The target is a ferredoxin family protein from Eubacteriales.

Target sequence: MNKVDIVSKYCKGCGYCINFCPKKLLKMGNERNMKGHFFPYIEQVEKCIGCQNCVTICPEGAIEFYKEAQDNG

Starting nanobody, numbered sequentially along the chain as the target is: QVQLVESGGGLVQAGASLRLSCAASGSIADYEHPVMGWYRQAPGKQRELVAAIMIDAGRTNYADSVKGRFTISRDRAKNMVYLQMNSLKPEDTAVYYCNFIGTPYGPMYESWGQGTQVTVSS

Predicted structure:
Amino acid sequence: MNKVDIVSKYCKGCGYCINFCPKKLLKMGNERNMKGHFFPYIEQVEKCIGCQNCVTICPEGAIEFYKEAQDNG
Amino acid sequence: QVQLVESGGGLVQAGASLRLSCAASGSIADYEHPVMGWYRQAPGKQRELVAAIMIDAGRTNYADSVKGRFTISRDRAKNMVYLQMNSLKPEDTAVYYCNFIGTPYGPMYESWGQGTQVTVSS
Repeated sequence: MNKVDIVSKYCKGCGYCINFCPKKLLKMGNERNMKGHFFPYIEQVEKCIGCQNCVTICPEGAIEFYKEAQDNG
Repeated sequence: QVQLVESGGGLVQAGASLRLSCAASGSIADYEHPVMGWYRQAPGKQRELVAAIMIDAGRTNYADSVKGRFTISRDRAKNMVYLQMNSLKPEDTAVYYCNFIGTPYGPMYESWGQGTQVTVSS
């Protein structure tokens, strides 16, 4: 299962990751981090194709991608 | 504000090469973390990312359909971005648009060129 984590404390709210997701799964949230920047969240992560565009494009390194073995829970 | 002018489009045979150029001008230095790239739109299709380059870091991103055939590069001193397109296929036929995005603080600034036609005949 593909996982995409936003490390909100690093994010400066530029929106690059939203722009570059081909499945349009990333959206800007309405919460601010400690530096006052809005940061994104991911919807419907099960539709993620694992392209890692969001990781590559983020200038702050705020996005992490993992492939995890699925847990049946 | 950033203005973008594309050049280098044309009609070529399948298997040929073509090099697109994009010249950026205007207040480029006002923007942090500039990313430039190429998108394309074929008739009846949505505009899709072809390639992008982070201008400062040099990191690149390619659509799967062009990996190994297309290479994006930049000349930072001239504010130019290039797309070398090798082994062209008829499905690469589209209008190719240069794109600029900038600033990590708040809403992204985005600018587009007018587009240049690339036609690949079989």

Every structure and every effect on binding described here comes from computation, with nothing measured at the bench.

We begin with N61P in the nanobody's CDR2, and predicted binding is improved. The starting design has no reliable placement on the target, so we cannot say what the asparagine does there. With proline, the nanobody settles into a defined position, and P61 rests against the target's F20 and I57, both on helices. A plausible reading is that a compact, nonpolar ring suits these hydrophobic side chains better than an amide does, and proline may also stiffen the local backbone. This mutant becomes the parent sequence, on which the next mutation is made.

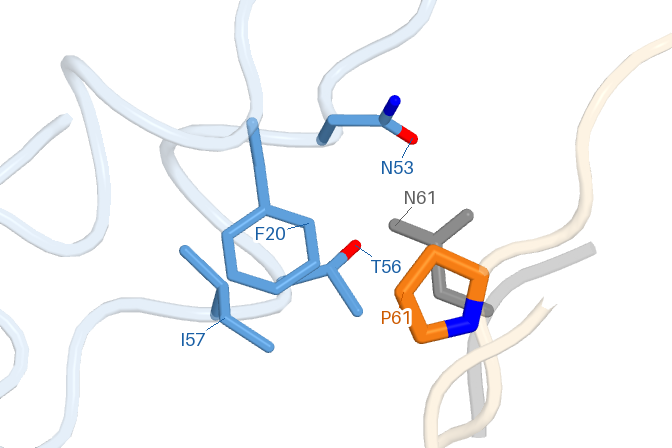
N61P, with the old side chain in gray, the new one in orange, and target residues F20, N53, T56 and I57 in blue. In every panel, a dashed line is a polar contact in that particular model; a bond that most other predictions lack is treated as absent in the text.

Next comes V35W, in CDR1, and predicted affinity falls. In the parent, V35 nestles against the target's Y16 and I57. With tryptophan, the complex can no longer be modelled with confidence, so there are no new contacts to inspect. The indole ring is probably too large for a space that valine already fills. We keep the valine.

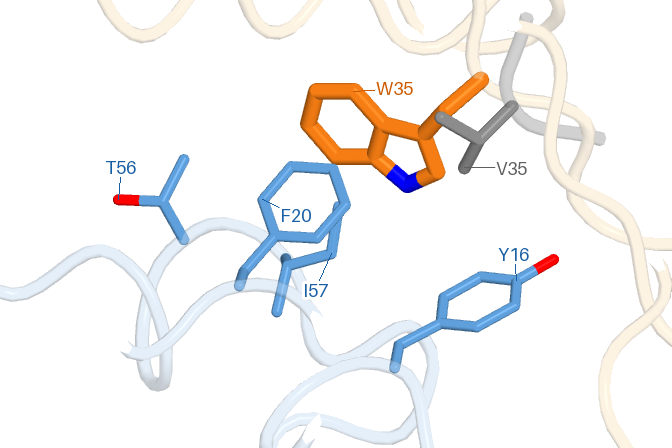
V35W, shown with target residues Y16, F20, T56 and I57.

Combining V35A with R59H in CDR2 gives a large predicted loss. Alanine has little with which to replace valine's contact with target Y16 and I57. The nanobody's R59 lies along target T56 and hydrogen bonds to its backbone, a reach that the shorter histidine may not manage. The mutant has no dependable binding position, and we cannot divide the blame between the mutations. Neither is kept.

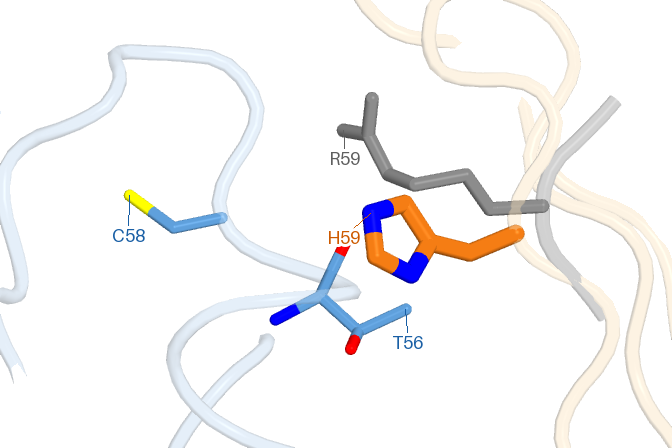
R59H, with the mutant overlaid on the parent's pose, beside target residues T56 and C58.

The pairing of V35L with P107H in CDR3 is computed to be unfavorable. Leucine keeps the hydrophobic character facing target Y16 and I57 but changes the shape. The nanobody's P107 only grazes target G13, though replacing a proline can alter how a loop bends. The docking becomes uncertain, either mutation could be responsible, and the parent stays.

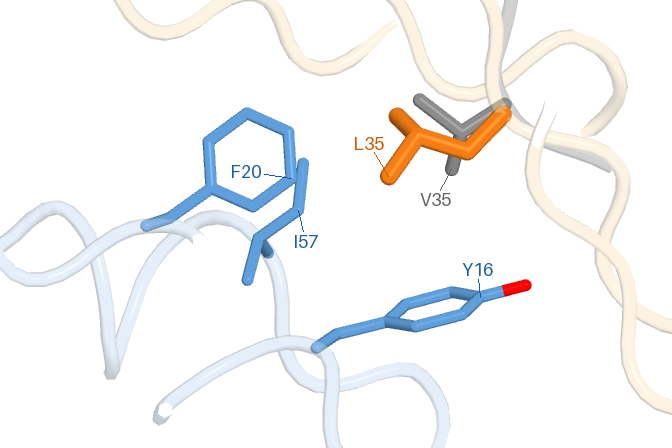
V35L, as made alongside P107H, with target residues Y16, F20 and I57.

With V35L alone, predicted binding is reduced, and again no reliable complex emerges. So leucine is enough to cause a loss without P107H. It is longer than valine and branches farther from the backbone. Taken with the tryptophan mutant, this suggests that the space against target Y16 and I57 calls for a small, branched side chain, and that being hydrophobic is not sufficient. Valine remains.

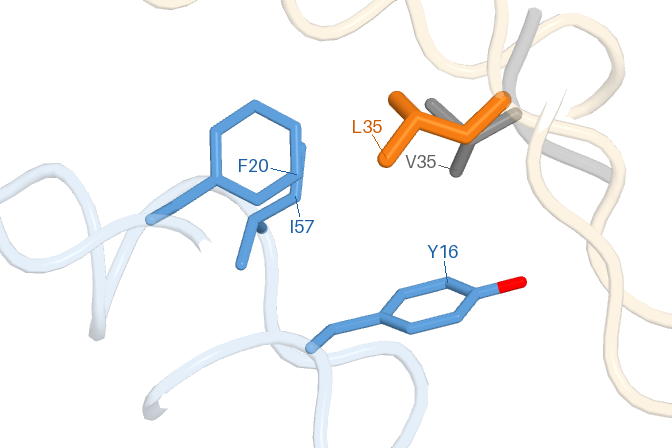
V35L on its own, with target residues Y16, F20 and I57.

Now take T103D and G106S, both in CDR3. Predicted binding is essentially unchanged. In the parent, T103 touches the target's C14 and Y16, while G106 brushes K12 and C14. Neither replacement holds a consistent contact. Elsewhere, though, the nanobody's M54 picks up target P59, its P61 picks up T56, and its P104 meets C14. Those gains may offset the losses, which would mean this part of the loop has some freedom to rearrange. We carry neither mutation forward.

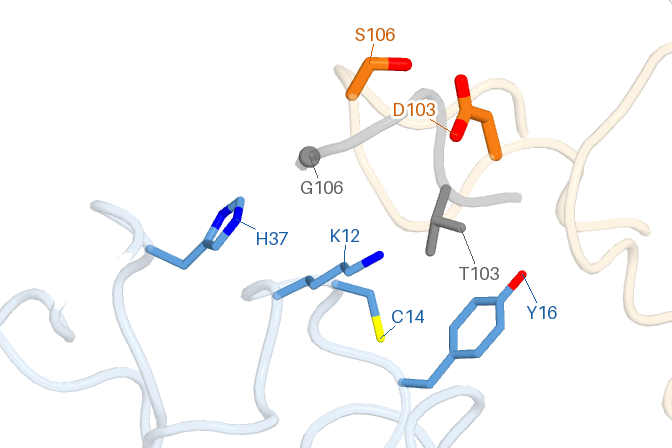
T103D and G106S, with target residues K12, C14, Y16 and H37.

When I101N and G106D are made together in CDR3, the modelled interface deteriorates. The parent's I101 sits against the aromatic rings of target Y16 and F20, and G106 is only a marginal contact. The mutant cannot be placed reliably. Putting a polar amide against those rings is a likely cost, but the new charge or lost flexibility at position 106 could contribute too. The pair is dropped.

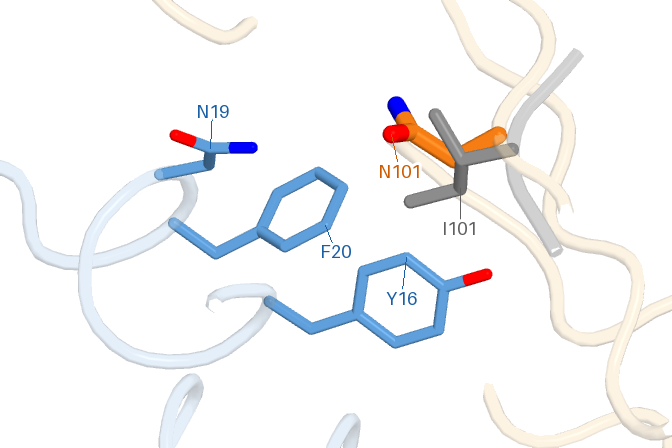
I101N, with target residues Y16, N19 and F20.

For H33K in CDR1 together with P61W, predicted affinity falls sharply. The nanobody's H33 makes a backbone hydrogen bond to target Y16, leans on P59 and hydrogen bonds to E60. Lysine might seem a natural partner for that glutamate, but it lacks histidine's flat ring. Tryptophan, meanwhile, puts a bulky group where proline fits against target F20 and I57. No trustworthy arrangement survives, and we cannot tell which mutation matters more. The parent is retained.

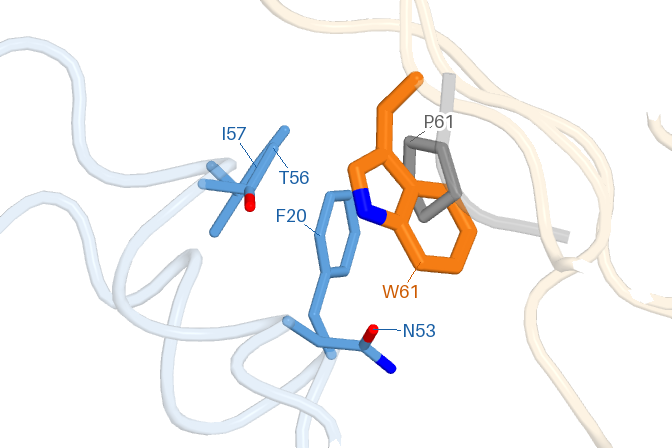
P61W, with target residues F20, N53, T56 and I57.

A52L in CDR2, made with Y105S in CDR3, brings a predicted loss. The methyl group of A52 touches the target's F20, whereas Y105 has no lasting contact with the target. The mutant's position is poorly defined. Crowding of F20 by leucine is a reasonable guess, although the tyrosine could have an indirect role. Both are set aside.

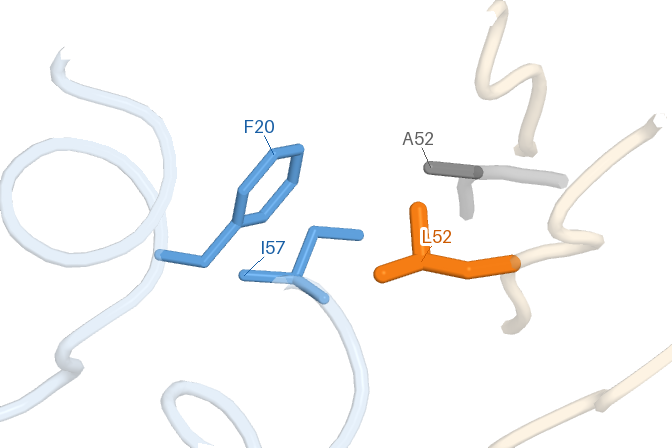
A52L, with target residues F20 and I57.

Changing I101G and G102N together is computed to be strongly unfavorable. The first mutation removes the side chain that meets target Y16 and F20. The second adds a side chain to a glycine whose backbone hydrogen bonds to Y16. With no convincing complex to examine, we can only infer that lost hydrophobic contact, a distorted backbone, or both are at work. The parent stands.

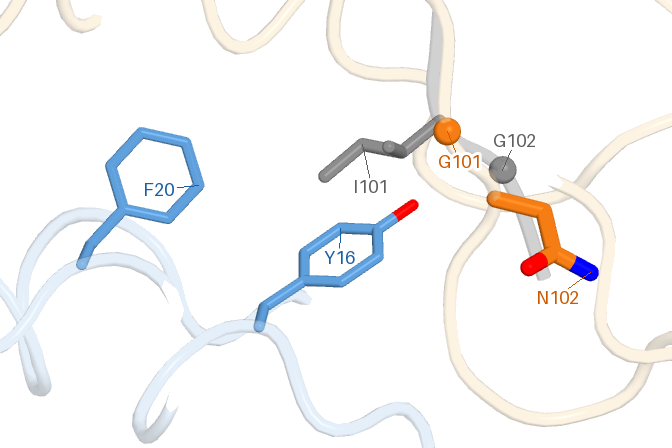
I101G and G102N, with the mutant overlaid on the parent's pose, beside target residues Y16 and F20.

The single mutation A52N produces a large predicted loss. Alanine's contact with target F20 gives way to a complex that cannot be confidently modelled. Asparagine is both larger and more polar, and burying its amide against a phenyl ring would leave it short of hydrogen bond partners. Together with the leucine mutant, this points to a tight, nonpolar spot. We stay with alanine.

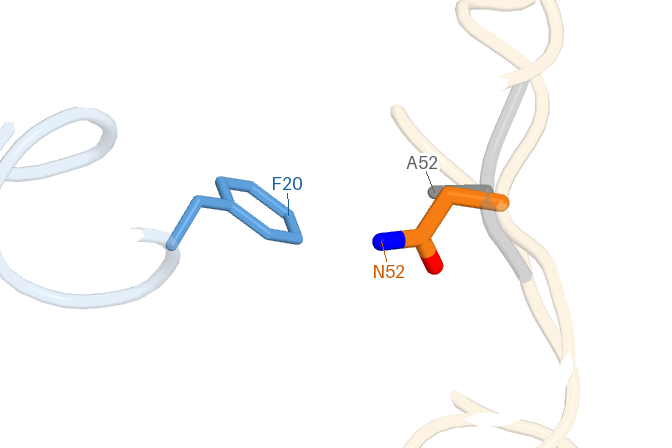
A52N, with target residue F20.

We turn to I101L and M108Y in CDR3, and the modelled interface improves. Leucine preserves isoleucine's contact with target Y16 and F20, and now makes a backbone hydrogen bond to Y16. The old M108 touches only Y16. Tyrosine spreads across target G15, Y16 and N19, hydrogen bonds to N19, and pairs its backbone with that of C14. Around them, the nanobody's E110 gains a hydrogen bond to target N19, M54 meets P59, and P61 meets T56.

A broad ring with a polar tip seems well suited to this stretch, where a target loop runs into a helix. Still, the mutations arrive together, so the gain belongs to the pair. This mutant is the new parent sequence.

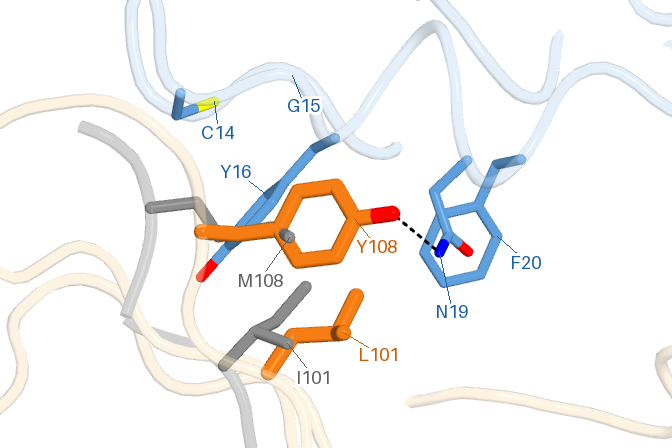
M108Y and I101L, with target residues C14, G15, Y16, N19 and F20.

On that parent, G102S reduces predicted binding. Glycine's backbone hydrogen bond to target Y16 disappears, and serine makes only glancing contact. The nanobody's Y108 also loses its backbone pairing with target C14 and its contact with G15, and H33 lets go of E60. New contacts appear, from V35 to target F20, P61 to N53, and T103 to the backbone of C14, but they evidently do not compensate. Even a small side chain here seems to shift the loop, so glycine stays.

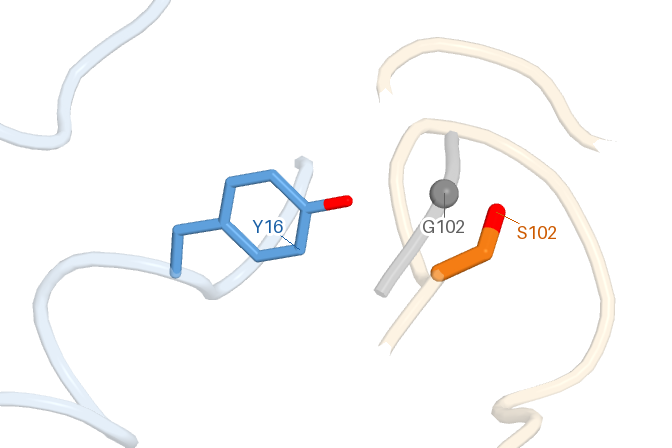
G102S, with target residue Y16.

With T103S and Y108L, predicted affinity falls steeply. Serine keeps threonine's contact with target Y16 but loses C14. Leucine also holds only Y16, giving up the tyrosine's interactions with C14, G15 and N19. The backbone hydrogen bonds from the nanobody's L101 and G102 to Y16 vanish, as does the bond from H33 to E60. Fresh contacts from V35 to target F20, P61 to N53, and Y105 to K12 do not rescue it. Since a mutant altered at 103 was tolerated earlier, the missing tyrosine is the likelier cause, but it is not tested alone. We keep the parent.

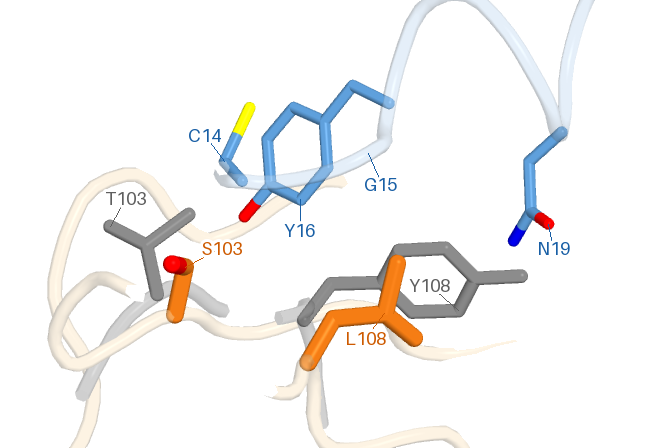
Y108L and T103S, with target residues C14, G15, Y16 and N19.

Back in CDR2, T60I gives a large predicted gain. Threonine and isoleucine alike only skim the target's T56, so the residue's own contacts do not explain the result. The changes are elsewhere: the nanobody's V35 and P61 gain contact with target F20, and P61 with N53, while the H33 bond to E60 and the contacts from M54 to P59 and P61 to T56 are lost. Isoleucine may help seat the neighboring proline, but that is speculation. T60I joins the parent sequence.

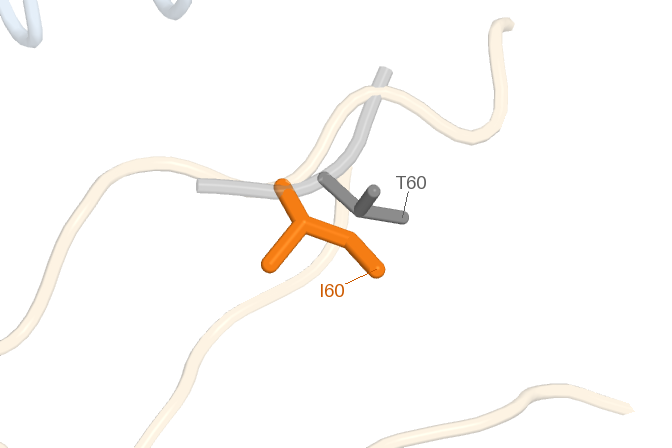
T60I, with no target residue near enough to be drawn.

With P104R and Y105D in CDR3, predicted binding is improved. Neither old residue has a persistent target contact. Arginine has none either, and aspartate just brushes the target's H37. The contacts offer little explanation, though charged residues may suit an exposed loop tip, or the loop may change shape. Both mutations are kept.

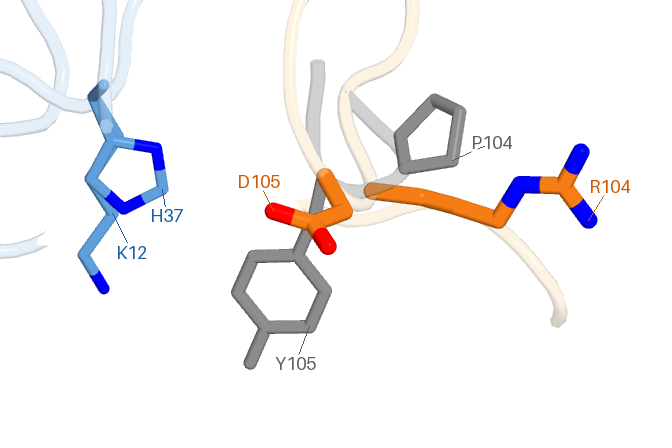
Y105D and P104R, with target residues K12 and H37.

That mutant is the best design overall. It carries T60I, N61P, I101L, P104R, Y105D and M108Y, has a confidently modelled interface, and is predicted to bind far better than the starting nanobody.

Final sequence: QVQLVESGGGLVQAGASLRLSCAASGSIADYEHPVMGWYRQAPGKQRELVAAIMIDAGRIPYADSVKGRFTISRDRAKNMVYLQMNSLKPEDTAVYYCNFLGTRDGPYYESWGQGTQVTVSS

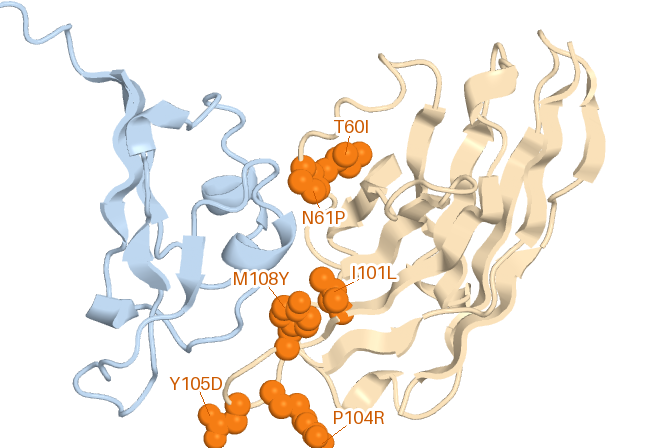
The whole final complex, with the target in pale blue, the nanobody in pale orange, and side chains that differ from the start as orange spheres.

So what does this target want? The predictions favor a close hydrophobic fit around its helical residues Y16, F20 and I57. On the nanobody, that means a small branched valine at 35, alanine at 52, proline at 61, and an aliphatic side chain such as leucine at 101, with L49 and M54 adding contact in the final model. They also favor glycine at 102, whose backbone bonds to target Y16, and tyrosine at 108, which spans the target from C14 to N19.

Around that center, the nanobody's H33 bonds to target Y16, Y39 to N19, R59 to T56, and Y62 to N53, though none of these is tested by a mutation of its own. The predictions favor isoleucine at 60 and the arginine and aspartate pair at 104 and 105, despite little direct contact. They argue against extra bulk at 35, a larger or polar residue at 52, and even a small side chain at 102. Less certainly, because the mutations come in pairs, they discourage a large ring at 61, a polar residue or glycine at 101, and giving up the tyrosine at 108.